The target is UPF0237 protein J6K44_01640 from Clostridia, or possibly one domain of it.

Target sequence: MKAVVTVTGKDKVGIIAMASAECAKYGANIVDISQTVMKDYFAMIMLIELDGLTTDFASFSDKLQIAGTEAGVDIRVMHEDIFNTMHKI

Starting minibinder: SSLFEILRALLREAKKILKRMKKNGASDDDRDELFQLVIDILIYFKLAEISDDSEESRRERRRIKKEFAEAFSDSDDEIAVEFLKKLLS

Modelled complex:
């Protein structure tokens, strides 16, 4: 199972280290990282694997979003199952 | 509804924002809105890719990418230019 994590904000110091540490803490494996600067914002889009996750997805997503808020960035998490579920109907 | 329906809705929103910016000039609010929209577009393309890598899905992703490229090609705004580079890379 996979998810997409986005990190957006204006200060990118330490953001990769913070996001990687949270993923490692809960057993999420980072498969791919794409970074870009658009206008004054930094955006990082990560593809992660959830197979080794040590908590449920909702808890993992909440913990990432809280870590983002504490670091002054916006973190959003989207599970692939939303797409797969919609296609099977 | 599918991720492709979401991408097409985002295409319609992108056309509205780009038209407004061309007619009235790009405000800071317009650029912030465009930034969030193009990040969502990149997220949904990635989700579509990881959720279904069939030939039919690849063909539809290429078709939609072409429509986005056509919609953004007339803009010289920094966000639009960087988005096109990312989309077509």
């Amino acid at each position: 199972m996979k998810a997409v994590v986005t990190v957006t904000g204006k200060d990118k110091v330490g953001i990769i280290a913070m996001a990687s540490a949270e993923c490692a803490k809960y057993g999420a494996n980072i498969v791919d990282i794409s970074q870009t600067v658009m206008k004054d914002y930094f955006a990082m889009i990560m593809l992660i694997e959830l197979d080794g996750l040590t908590t449920d997805f909702a808890s993992f997503s909440d913990k990432l979003q809280i870590a983002g808020t504490e670091a002054g960035v916006d973190i959003r998490v989207m599970h692939e199952d939303i797409f797969n579920t919609m296609h099977k109907i | 509804s599918s991720l492709f329906e979401i991408l097409r809705a985002l295409l319609r929103e992108a056309k509205k924002i780009l038209k407004r910016m061309k007619k009235n000039g790009a405000s800071d609010d317009d650029r912030d809105e465009l930034f969030q929209l193009v990040i969502d577009i990149l997220i949904y393309f990635k989700l579509a890719e990881i959720s279904d890598d069939s030939e039919e899905s690849r063909r539809e992703r290429r078709r939609i990418k072409k429509e986005f490229a056509e919609a953004f090609s007339d803009s010289d705004d920094e966000i639009a230019v960087e988005f096109l580079k990312k989309l077509l890379s």

All structures and binding effects here are predictions rather than measurements, and they may be mistaken.

Problem: In the binder's second helix, Ile39 touches the target's Ala43. What does the mutation I39M do?

Solution: It is expected to enhance affinity, and this variant becomes the running best. Met39 keeps that contact and adds the target's Thr6, Thr8 and Ile45. Its longer, flexible side chain probably spreads across these strands better than a branched isoleucine.

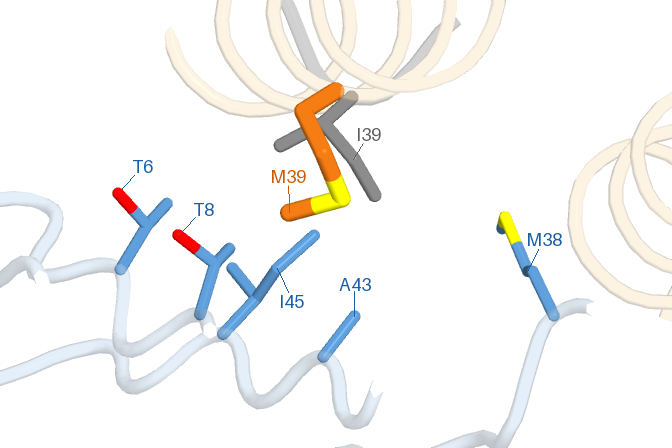
I39M beside target Thr6, Thr8, Met38, Ala43 and Ile45, with the old side chain gray, the new one orange and the target's residues blue. Throughout, dashed lines are the polar contacts of just the one model drawn; the text counts only contacts that most of the models share.

Problem: Binder Val38 rests against target Met38, while binder Leu88 has no lasting target contact. What follows from V38A with L88Y?

Solution: The pair is expected to reduce affinity and is dropped. Ala38 only grazes the methionine, Tyr88 finds no steady partner, and binder Leu42 loses target Ile45. Thinner hydrophobic packing is a plausible cause, though neither mutation is tested alone.

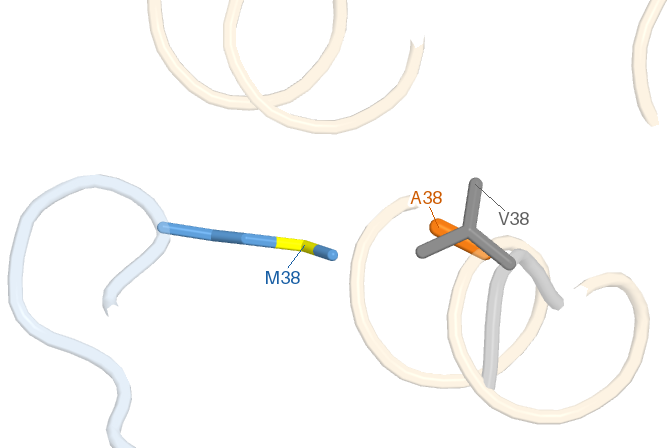
V38A next to target Met38.

Problem: Glu82, in the binder's fourth helix, lies against target Met38. How does E82M fare?

Solution: Affinity is expected to stay about the same, so the running best stands. Met82 touches target Thr36 as well as Met38, and hydrogen bonds appear elsewhere, but binder Arg31 and Val38 lose contacts. The gains and losses may cancel.

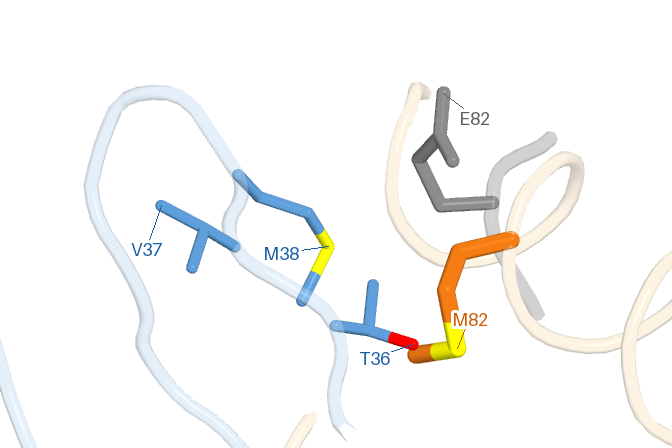
E82M with target Thr36, Val37 and Met38.

Problem: Binder Met39 spans target Thr6, Thr8, Ala43 and Ile45. What happens with M39N?

Solution: This variant is expected to reduce affinity sharply and is discarded. No reliable binding arrangement emerges. Asparagine is shorter and polar, so it probably cannot replace methionine's nonpolar packing.

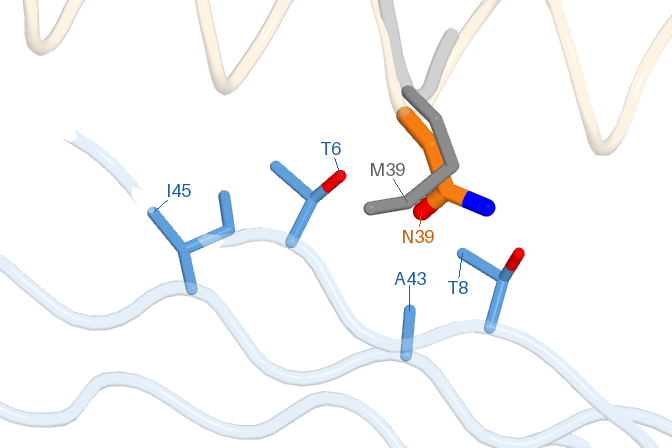
M39N near target Thr6, Thr8, Ala43 and Ile45.

Problem: Leu3, in the binder's first helix, contacts target Phe83, and binder Ser51 brushes target Glu80, Phe83 and Asn84. What do L3P and S51F do together?

Solution: They are expected to reduce affinity, and neither is kept. Phe51 settles against target Glu80 and Phe83, but Pro3 has no stable contact, and binder Leu42 leaves target Ile45. Losing the leucine may outweigh the new ring, although the ring could itself be a burden.

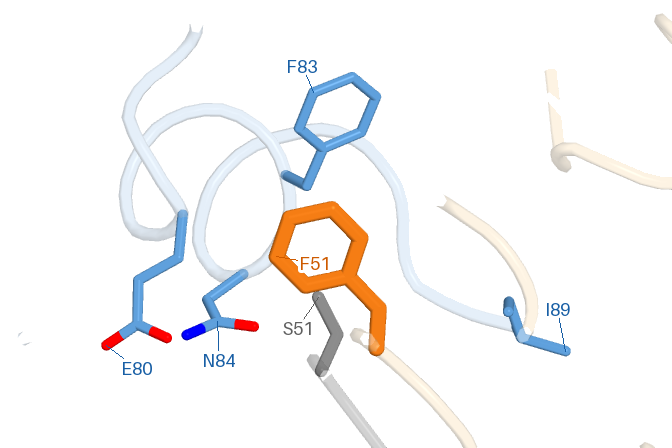
S51F beside target Glu80, Phe83, Asn84 and Ile89.

Problem: Binder Ile50 meets target Leu47 and Glu80, and binder Phe83 lightly touches target Met38. What comes of I50L with F83I?

Solution: The combination is expected to reduce affinity greatly and is set aside. Its placement on the target is uncertain, leaving no contacts to explain the result. Both positions stay hydrophobic, so shape may matter at one or both.

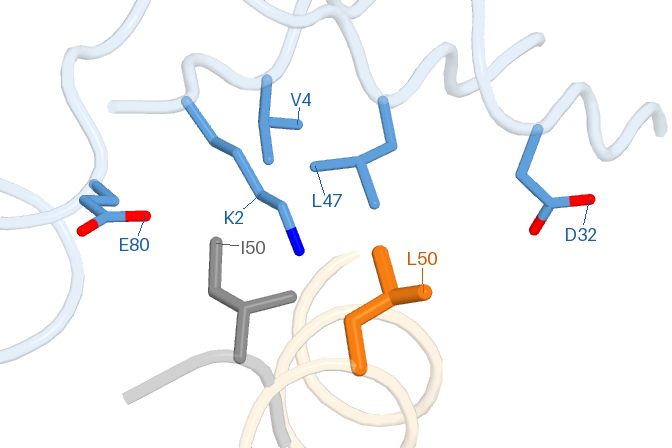
I50L with target Lys2, Val4, Asp32, Leu47 and Glu80.

Problem: Binder Phe35 nestles among target Thr8, Met38, Tyr41 and Ala43, while binder Tyr44 skims target Met78. What is the effect of F35W and Y44K?

Solution: The variant is expected to reduce affinity severely, so the running best stays. The complex cannot be modelled with confidence. Tryptophan may fit poorly in the phenylalanine's niche, but the new lysine could also contribute.

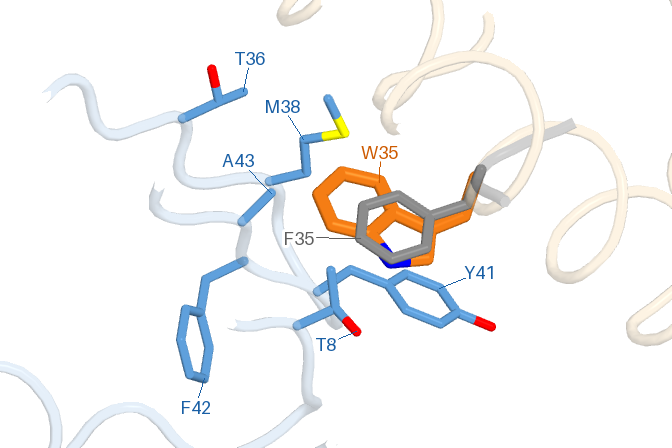
F35W among target Thr8, Thr36, Met38, Tyr41, Phe42 and Ala43.

Problem: Binder Met39 covers target Thr6, Thr8, Ala43 and Ile45, and binder Leu47 touches target Val4 and Met78. How do M39F and L47F fare?

Solution: Together they are expected to reduce affinity, and both are dropped. Phe39 adds target Met44, Phe47 trades target Met78 for Glu80 and Phe83, and binder Leu42 loses target Ile45. Despite the added contacts, the rigid rings may keep the helix from seating well.

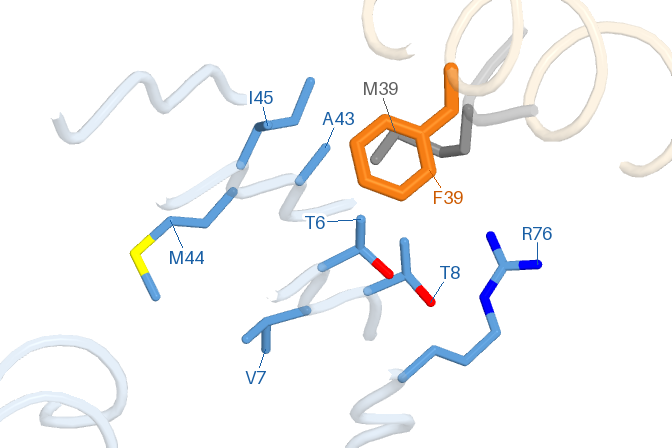
M39F against target Thr6, Val7, Thr8, Ala43, Met44, Ile45 and Arg76.

Problem: Binder Phe35 contacts target Thr8, Met38, Tyr41 and Ala43, and binder Glu82 also meets that methionine. What about F35H with E82A?

Solution: These mutations are expected to reduce affinity steeply and go no further. No trustworthy complex is predicted. Histidine is smaller and more polar than phenylalanine, which may weaken packing, though the shortened side chain at 82 could share responsibility.

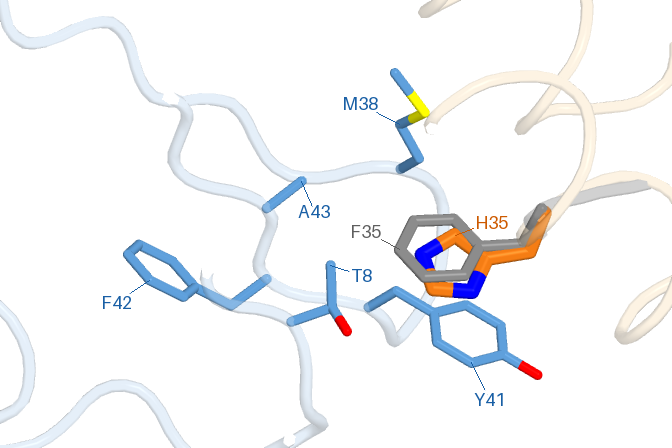
F35H, laid onto the earlier design's pose, with target Thr8, Met38, Tyr41, Phe42 and Ala43.

Problem: Binder Phe35 sits among those same target residues, and binder Ile50 lies against target Leu47 and Glu80. What do F35Y and I50V bring?

Solution: This pair is expected to reduce affinity by a wide margin and is left behind. How it would dock is unclear. Tyrosine's hydroxyl may lack room or a partner, or valine may be too short to fill position 50.

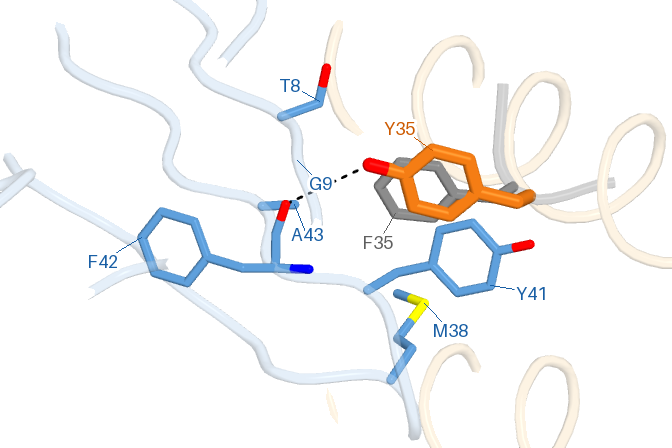
F35Y beside target Thr8, Gly9, Met38, Tyr41, Phe42 and Ala43.

Problem: Binder Ile43 touches target Thr6, and one helical turn along, binder Leu47 touches target Val4 and Met78. What results from I43T with L47I?

Solution: The variant is expected to enhance affinity greatly and becomes the running best, with Met39 retained. Thr43 contacts target Val4, Thr6 and Met78, while Ile47 keeps the leucine's partners and adds target Glu80. A smaller residue beside a reshaped one may let the helix sit more snugly, but the credit cannot be divided.

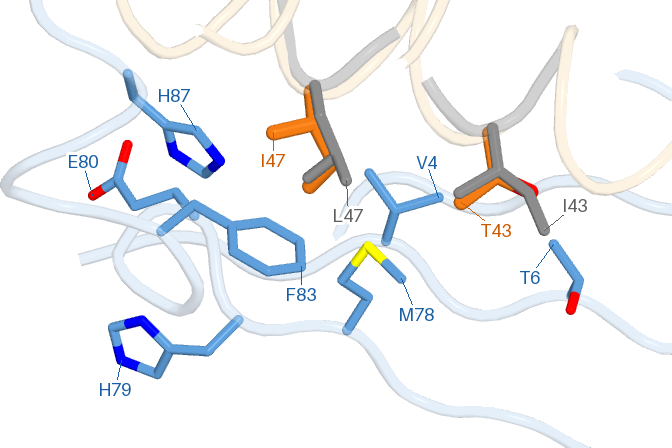
L47I and I43T with target Val4, Thr6, Met78, His79, Glu80, Phe83 and His87.

Problem: Binder Ile6 now meets target Phe83 and Met86, and binder Ile79 meets target Met38 and Tyr41. What do I6M and I79N do?

Solution: They are expected to reduce affinity substantially and are not adopted. Met6 exchanges target Phe83 for His87. Asn79 keeps target Met38 and hydrogen-bonds to the backbone of target Lys39, but loses Tyr41. The salt bridge from binder Asp40 to target Arg76 also disappears. The new hydrogen bond probably cannot repay these losses.

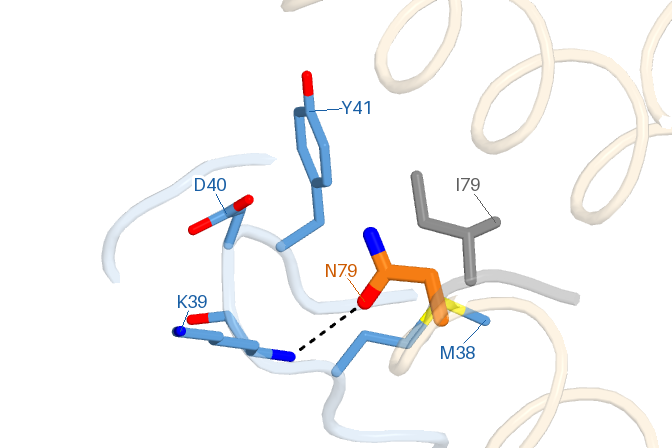
I79N near target Met38, Lys39, Asp40 and Tyr41.

Problem: With binder Ile79 lying against target Met38 and Tyr41, how does I79P alone fare?

Solution: It is expected to reduce affinity strongly, so isoleucine stays. Pro79 keeps target Met38 but not Tyr41, and binder Arg31 and Val38 lose their contacts, although binder Phe83 gains some. As with asparagine, losing the tyrosine contact may matter, and proline could also distort the helix.

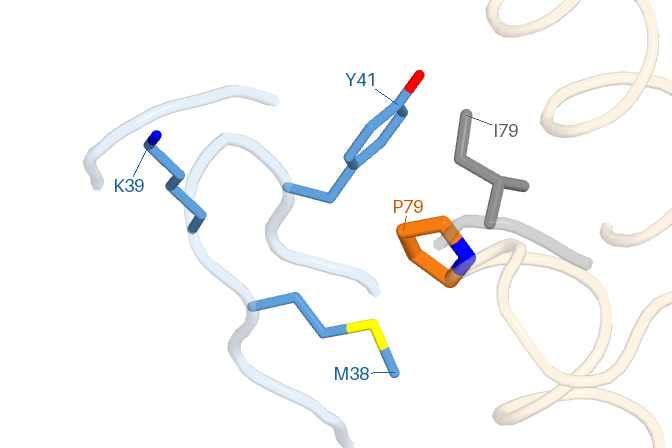
I79P with target Met38, Lys39 and Tyr41.

Problem: Binder Asp32 hydrogen-bonds to target Tyr41, which binder Phe35 touches along with target Thr8, Met38 and Ala43. What happens with D32Y and F35W?

Solution: The two are expected to reduce affinity heavily and are discarded. The binder finds no dependable position. Every variant replacing Phe35 fares this way, suggesting a close fit for phenylalanine, though each carries a second mutation.

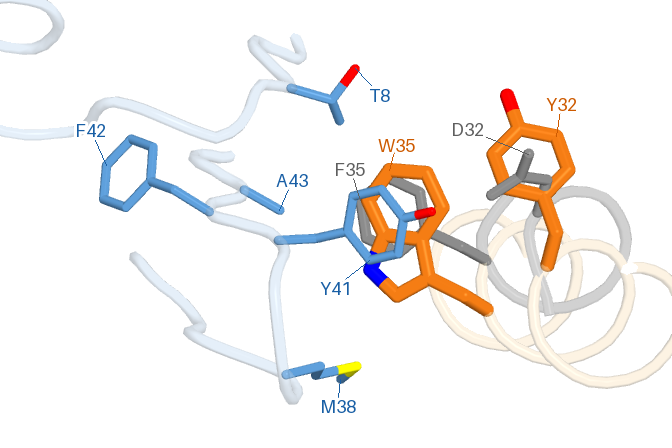
F35W and D32Y beside target Thr8, Met38, Tyr41, Phe42 and Ala43.

Problem: Binder Phe83 makes only glancing contact with target Met38. What does F83W do?

Solution: This mutation is expected to reduce affinity drastically and is not kept. Trp83 presses on the methionine, but binder Val38 loses it, and binder Arg31 loses target Lys39. Since the variant containing F83I also fares poorly, phenylalanine's shape may help hold the neighboring helices in place.

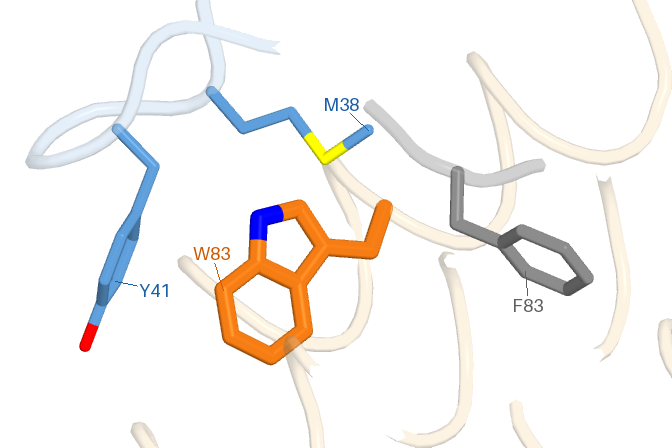
F83W next to target Met38 and Tyr41.

Problem: Binder Thr43 contacts target Val4, Thr6 and Met78, while binder Lys46 touches target Val4 and forms a salt bridge with target Asp32. What follows from T43V with K46Y?

Solution: The pair is expected to enhance affinity and becomes the running best. Val43 touches target Thr6 and Ile45. Tyr46 covers target Val4, Ile45 and Leu47 and hydrogen-bonds to target Asp32, although binder Met39 and Leu42 give up some contact. Tyrosine plausibly adds hydrophobic packing while still satisfying the aspartate, and valine stays about as compact as threonine. Their separate effects are unknown.

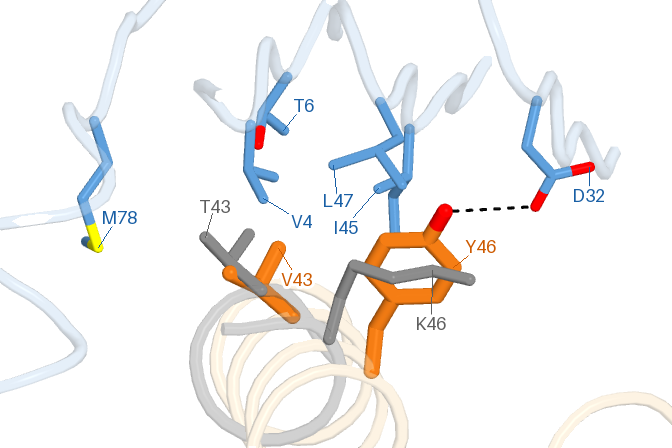
K46Y and T43V with target Val4, Thr6, Asp32, Ile45, Leu47 and Met78.

This variant is the best overall. Relative to the start it carries I39M, I43V, K46Y and L47I, which together are expected to enhance affinity greatly, and its interface is predicted with confidence.

Final sequence: SSLFEILRALLREAKKILKRMKKNGASDDDRDELFQLVMDILVYFYIAEISDDSEESRRERRRIKKEFAEAFSDSDDEIAVEFLKKLLS

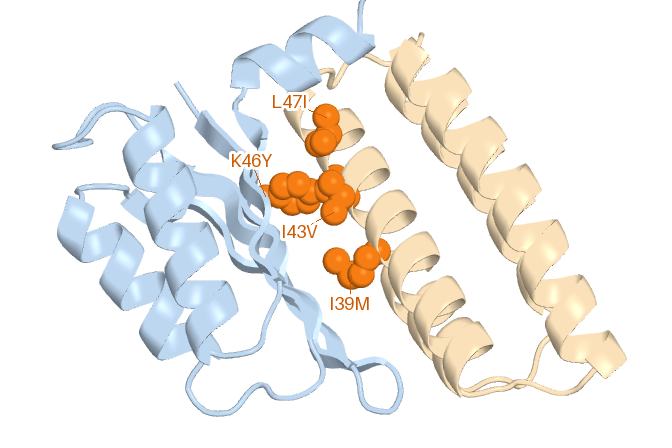
The whole final complex, with the target pale blue, the binder pale orange and side chains that differ from the start as orange spheres.

The predictions favor a binder that lays a largely hydrophobic helix face across the target's strands. They favor phenylalanine at binder position 35, among target Thr8, Met38, Tyr41 and Ala43, and flexible methionine at 39, reaching target Ile45. On the evidence of paired mutations, they prefer a compact, branched residue at 43, tyrosine at 46 to meet both the hydrophobic patch and target Asp32, and isoleucine at 47 against target Met78 and Phe83. They also favor keeping binder Val38, Ile79 and Phe83 around target Met38, with Leu3 and Ile50 against the target's helical end.

The predictions argue against asparagine at binder position 39, proline at 79 and tryptophan at 83. Less certainly, they discourage other rings at 35, asparagine at 79, and phenylalanines at 39 and 47 together. Fit appears to matter more than added bulk.